# Designing a minibinder against ribosomal protein uL1

The target was eukaryotic uL1, a protein of the large ribosomal subunit.

Target sequence: MSSKVSRDTLYEAVREVLHGNQRKRRKFLETVELQISLKNYDPQKDKRFSGTVRLKSTPRPKFSVCVLGDQQHCDERKAVDIPHMDIEALKKLNKNKKLVKKLAKKYDAFLASESLIKQIPRILGPGLNKAGKFPSLLTHNENMVAKVDEVKSTIKFQMKKVLCLAVAVGHVKMTDDELVYNIHLAVNFLVSLLKKNWQNVRALYIKSTMGKPQRLY

The site combined a helical face, bearing Tyr181, His184, Leu185, Asn188, Phe189, Ser192 and Leu193, with a neighboring strand from Ser50 to Arg54 and loop residues including Met1 and Lys56. The binder had 67 residues and met this surface mainly through its first helix.

Starting binder sequence: SSSSDVEARVAELRFEIDLLRMMIASLEAQLRRSGDGEFSAPLRYIIRRLREKLIEVRRELARVEAQ

All structures and binding outcomes described here were computed by prediction, and none was measured. Each candidate was built on and compared with the baseline, the best design up to that point.

## Glu16His

Replacing Glu16 with histidine left predicted binding essentially unchanged. On the binder's first helix, glutamate had only grazed the target's Met1 and Ser2. Histidine packed against Met1 and hydrogen-bonded to its backbone, but these contacts with a probably mobile chain end brought no advantage.

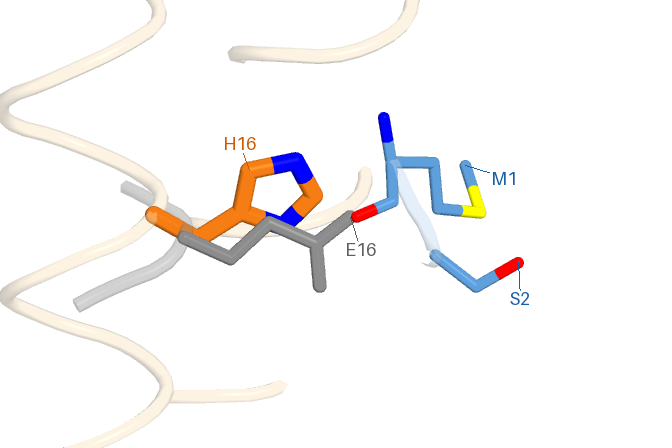
Glu16His beside target Met1 and Ser2, with the old side chain in gray, the new one in orange and target residues in blue. Each close-up shows one of several predicted models, with close polar atoms joined by dashes; some don't hold up in repeat predictions, and the text doesn't count them.

## Asp18Trp

With Asp18Trp, the modelled interface deteriorated. Aspartate had formed a salt bridge with the target's Lys56 and a hydrogen bond with Tyr181. Tryptophan packed against both residues and Leu185, but made neither polar bond. Binder residues Leu19, Met22 and Ile46 also lost contacts, suggesting that the large ring disturbed the wider fit.

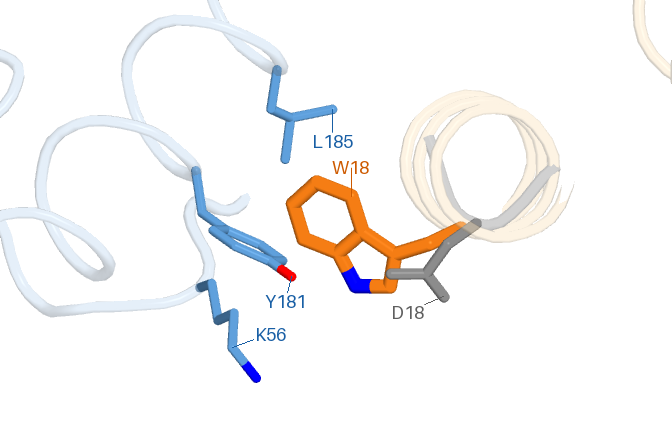
Asp18Trp with target Lys56, Tyr181 and Leu185.

## Phe15Thr, Met22Trp and Ile46Glu

Together, Phe15Thr, Met22Trp and Ile46Glu made predicted binding much weaker, and the binder could not be placed reliably. Phe15 had rested on the target's Tyr181 and His184, Met22 on Lys56 and Leu185, and Ile46, from the second helix, on Ser192 and Leu193. Lost aromatic surface, added bulk or a charge near leucine could each have been responsible.

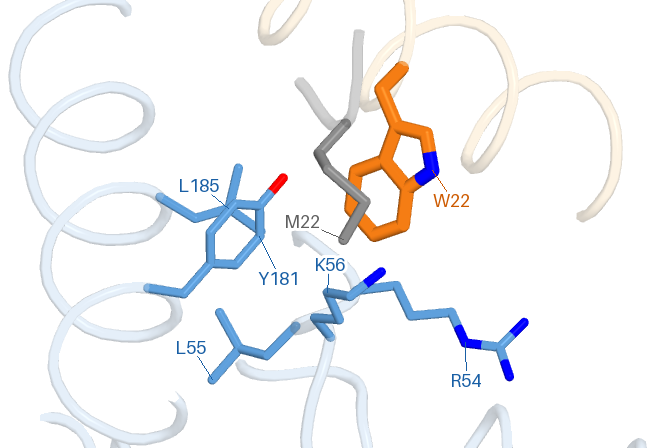
Met22Trp with target Arg54, Leu55, Lys56, Tyr181 and Leu185.

## Arg33Gln, Phe39Leu and Leu50Ile

The combination of Arg33Gln, Phe39Leu and Leu50Ile ranked level with the baseline. Gln33 gave up arginine's hydrogen bond to the target's Thr52, and Leu39 lost a faint contact with Arg48. Ile50 brushed Ser192, as leucine had, and also Met1. The lost contacts appeared dispensable, although opposing effects could have cancelled.

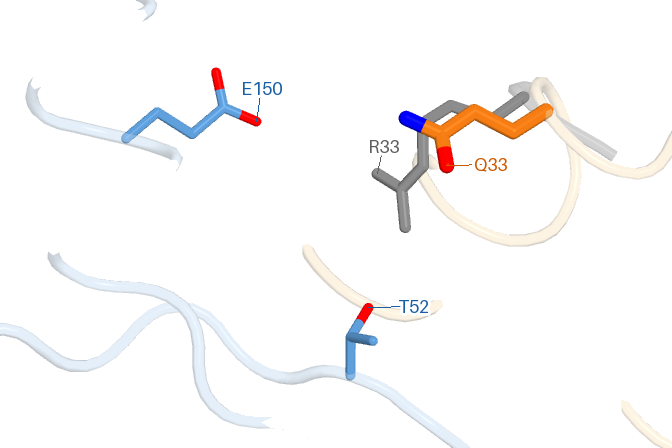
Arg33Gln with target Thr52 and Glu150.

## Leu19Asp

The predicted effect of Leu19Asp was strongly negative, leaving no dependable binding arrangement. Leucine had packed from the first helix against the target's Tyr181, His184 and Leu185. Aspartate probably failed because it offered less nonpolar surface and a charge that is costly to withdraw from water.

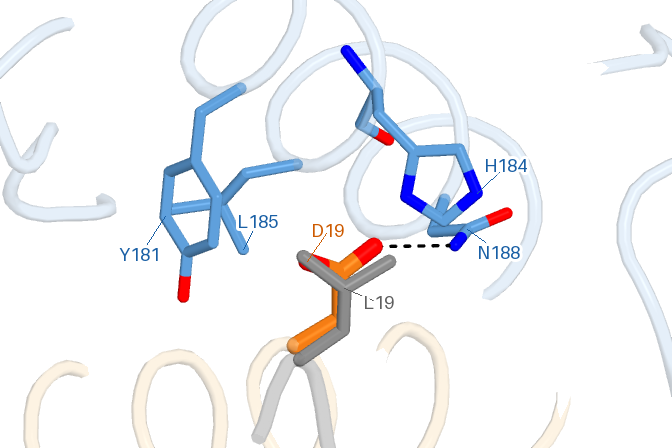
Leu19Asp with target Tyr181, His184, Leu185 and Asn188.

## Met23Glu

Met23Glu was computed to be highly unfavorable, and the binder's position became uncertain. One helical turn beyond Leu19, methionine had lain against the target's Asn188 and Phe189. Glutamate has a similar reach, so the likely difficulty was placing a carboxylate against an aromatic, uncharged surface.

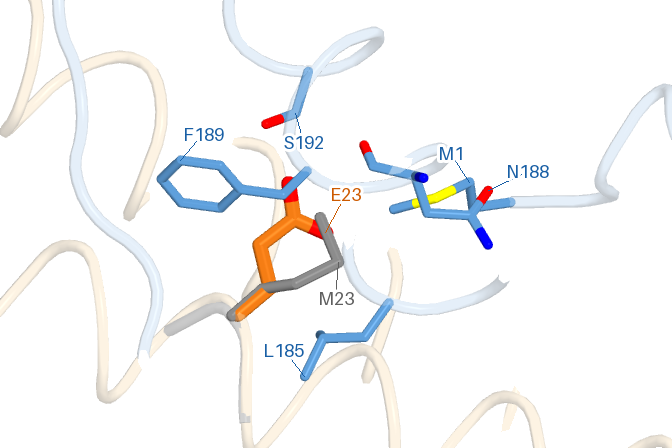
Met23Glu, laid onto the earlier design's pose, with target Met1, Leu185, Asn188, Phe189 and Ser192.

## Glu16Asp

Predicted binding was stronger with Glu16Asp. Glutamate had lightly touched the target's Met1 and Ser2, whereas the shorter aspartate kept the same charge and grazed only Met1. These contacts did not explain the gain. The candidate became the baseline.

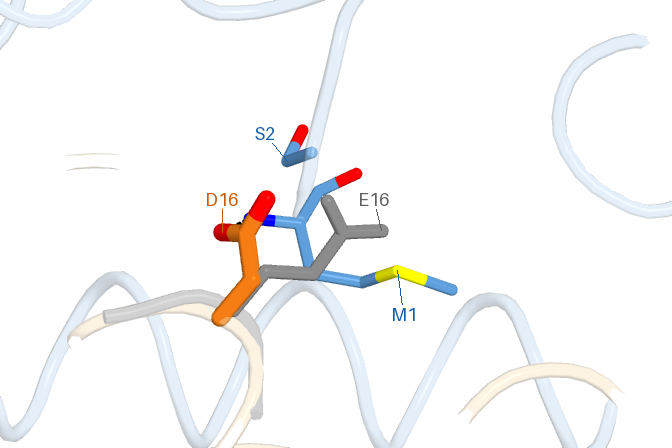
Glu16Asp with target Met1 and Ser2.

## Met22Asp

Met22Asp had little predicted effect. Methionine had packed against the target's Lys56 and Leu185; aspartate kept the Leu185 contact and hydrogen-bonded to Tyr181. Binder residues 18 and 19 gained backbone hydrogen bonds to that tyrosine, while Met23 lost contact with Leu185. The new polar bonds may have offset the lost packing, and Met22 was retained.

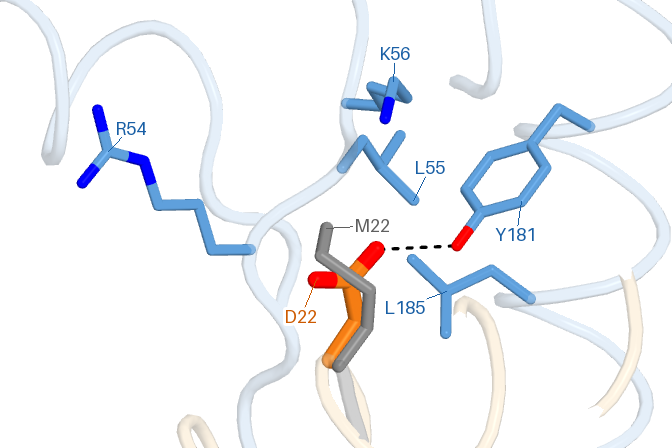
Met22Asp with target Arg54, Leu55, Lys56, Tyr181 and Leu185.

## Asp18Glu

Asp18Glu ranked far lower, with no trustworthy model of the complex. In this baseline, aspartate had packed against the target's Tyr181. Glutamate preserved the charge and added just one methylene group. Taken with the tryptophan result, this suggested that position 18 had little tolerance for a longer side chain.

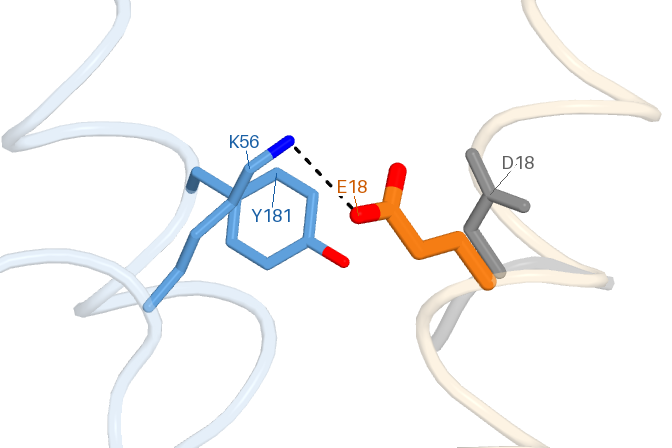
Asp18Glu with target Lys56 and Tyr181.

## Asp16Asn, Asp18Gly and Ile46Tyr

The modelled interface deteriorated sharply when Asp16Asn, Asp18Gly and Ile46Tyr were combined, and the docking became unreliable. Asp16 had skimmed the target's Met1, Asp18 had met Tyr181, and Ile46 had packed on Leu193. The candidate removed negative charge, introduced a helix-destabilizing glycine and enlarged a packing residue, so no single cause could be assigned.

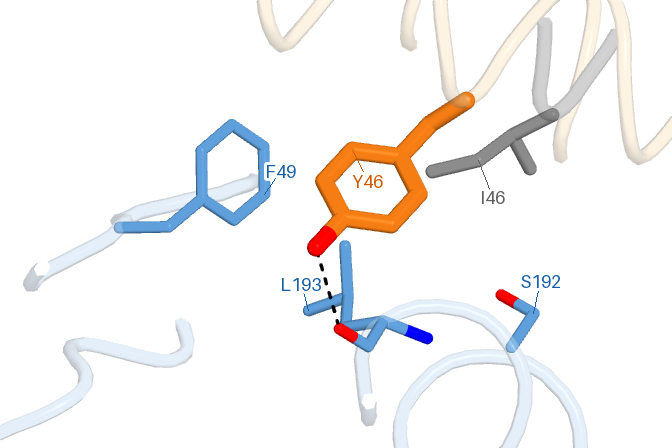
Ile46Tyr with target Phe49, Ser192 and Leu193.

## Leu50Phe

Leu50Phe weakened predicted binding. From the second helix, leucine had scarcely reached the target's Ser192, while phenylalanine packed against it. The binder's Ile46 also gained contact with Ser192 and the Leu19 backbone bonded to Tyr181, but binder Lys53 lost its contact with Met1. The contacts gave no clear explanation, though a small polar serine offers an aromatic ring little to bury.

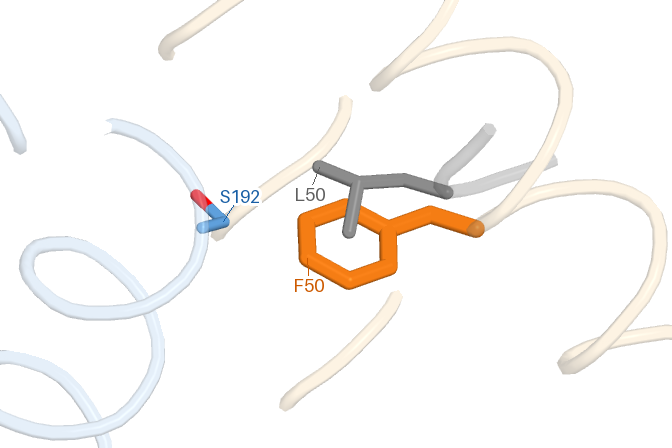
Leu50Phe with target Ser192.

## Leu27Asp

Predicted binding was far weaker with Leu27Asp, and no convincing placement emerged. Leucine had packed against the target's Phe189, one turn along from binder Met23. A short, charged side chain probably could not cover that ring or make up for its own loss of hydration.

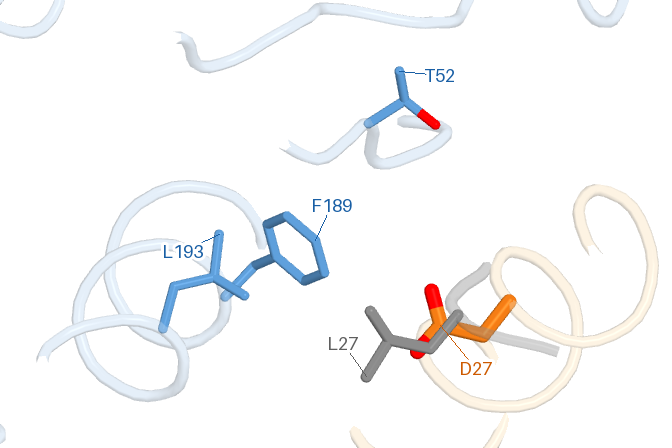
Leu27Asp with target Thr52, Phe189 and Leu193.

## Leu20Ile

Leu20Ile was computed to be roughly neutral. Leucine had packed on the target's Met1, whereas isoleucine made no persistent target contact; elsewhere, binder Ile46 gained contact with Ser192. Packing on Met1 from this position therefore seemed to matter little. The baseline stood.

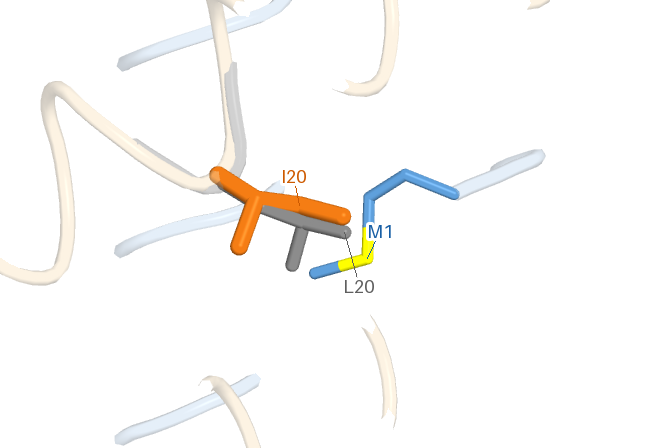
Leu20Ile with target Met1.

## Asp18Ser, Leu27Asn and Leu50Val

The candidate carrying Asp18Ser, Leu27Asn and Leu50Val ranked much lower and could not be docked with confidence. The original residues had contacted the target's Tyr181, Phe189 and, marginally, Ser192, respectively. Putting polar asparagine beside Phe189 echoed Leu27Asp, but the other replacements could also have contributed.

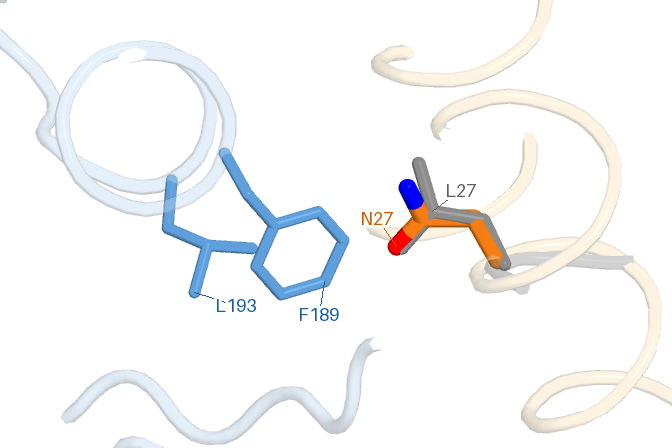
Leu27Asn, laid onto the earlier design's pose, with target Phe189 and Leu193.

## Leu19Ile, Gln30Met and Pro42His

With Leu19Ile, Gln30Met and Pro42His together, the modelled interface improved. Ile19 preserved leucine's packing on the target's Tyr181, His184 and Leu185. Met30 lost glutamine's hydrogen bond to the Thr52 backbone, but kept contact with Gly51 and reached Phe157 and Phe189, rings well suited to a flexible nonpolar chain. On the second helix, His42 hydrogen-bonded to the target's Leu193 backbone, where proline had made no lasting contact.

The binder's Ser26 also gained packing on Phe189 and Ile46 on Ser192, while Met23 lost Leu185. Fuller aromatic coverage and the new hydrogen bond were plausible contributors, but no replacement was tested alone. All three were carried into the baseline.

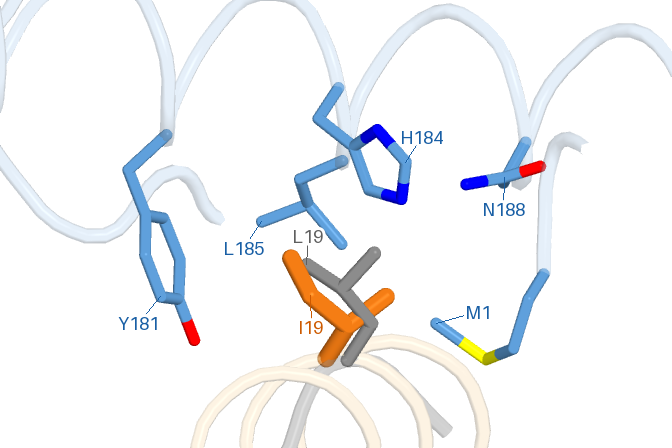
Leu19Ile with target Met1, Tyr181, His184, Leu185 and Asn188.

## Ala29Arg

Ala29Arg made no appreciable difference to predicted binding. Alanine, on the first helix, had no consistent target contact. Arginine packed against the target's Arg54 and formed a salt bridge with Glu150. Competition from water and the nearby positive charge may have cancelled the benefit, and alanine was kept.

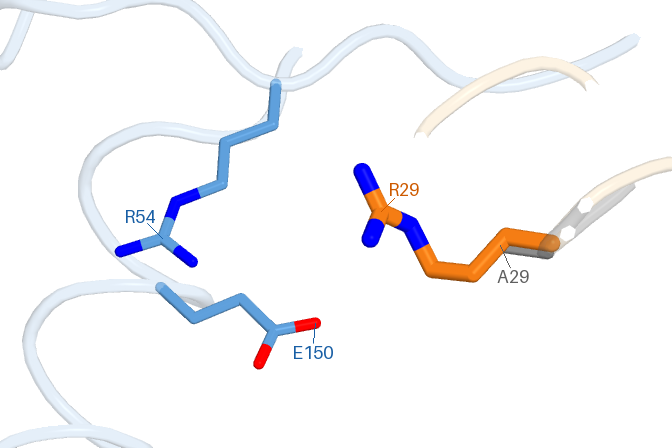
Ala29Arg with target Arg54 and Glu150.

## Ile19Phe

The predicted effect of Ile19Phe was negative. Phenylalanine retained packing on the target's His184 and Leu185 and reached Asn188, but traded packing on Tyr181 for a backbone hydrogen bond. Binder Met23 regained Leu185, and His42 bonded to the Ser192 backbone. However, binder Ser26 lost Val53, and Met30 lost Gly51 and Phe189, suggesting that the larger ring shifted the helix and loosened its far end.

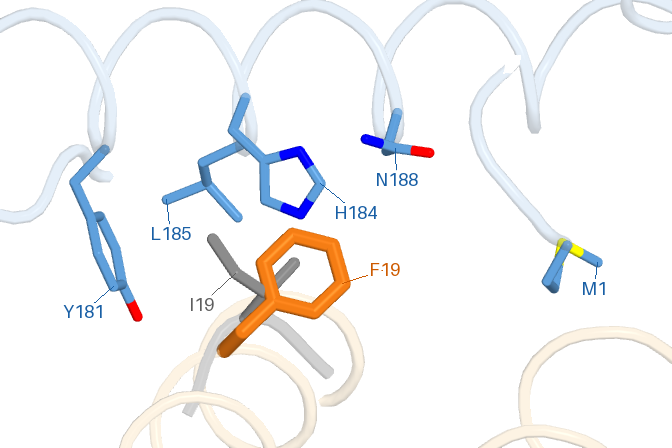
Ile19Phe with target Met1, Tyr181, His184, Leu185 and Asn188.

## The final design

The best design carried Glu16Asp, Leu19Ile, Gln30Met and Pro42His. It ranked far higher than the starting binder, and its interface was predicted with confidence.

Final binder sequence: SSSSDVEARVAELRFDIDILRMMIASLEAMLRRSGDGEFSAHLRYIIRRLREKLIEVRRELARVEAQ

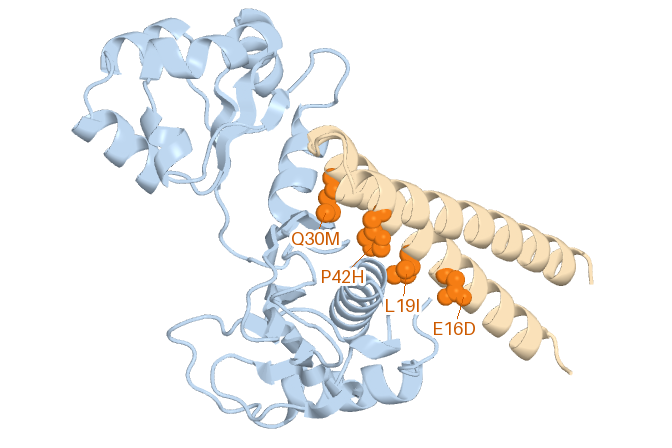
The final complex, with the target in pale blue, the binder in pale orange and side chains that differ from the start as orange spheres.

## What the target wanted from a binder

The predictions favored a nonpolar stripe along the binder's first helix: leucine or isoleucine at 19 against the target's Tyr181, His184 and Leu185, with Met23 and Leu27 against Phe189. Acidic residues at any of these positions were highly unfavorable in the models, and phenylalanine at 19 appeared too large. Beside this stripe, short Asp18, which paired with the target's Lys56 and Tyr181 in the final model, was preferred to glutamate or tryptophan. Aspartate was also favored at 16, for reasons that remained unclear.

Met30 against the target's phenylalanines and His42 at the Leu193 backbone were supported only as a group with Ile19. Binder Phe15 and Ile46 supplied further packing, but were never varied alone. Positions 20, 22 and 29 tolerated the replacements tried, whereas leucine was preferred to phenylalanine at 50. Overall, the predictions favored well-fitted, uncharged side chains over the target's hydrophobic face, and did not reliably reward extra contacts at its edges.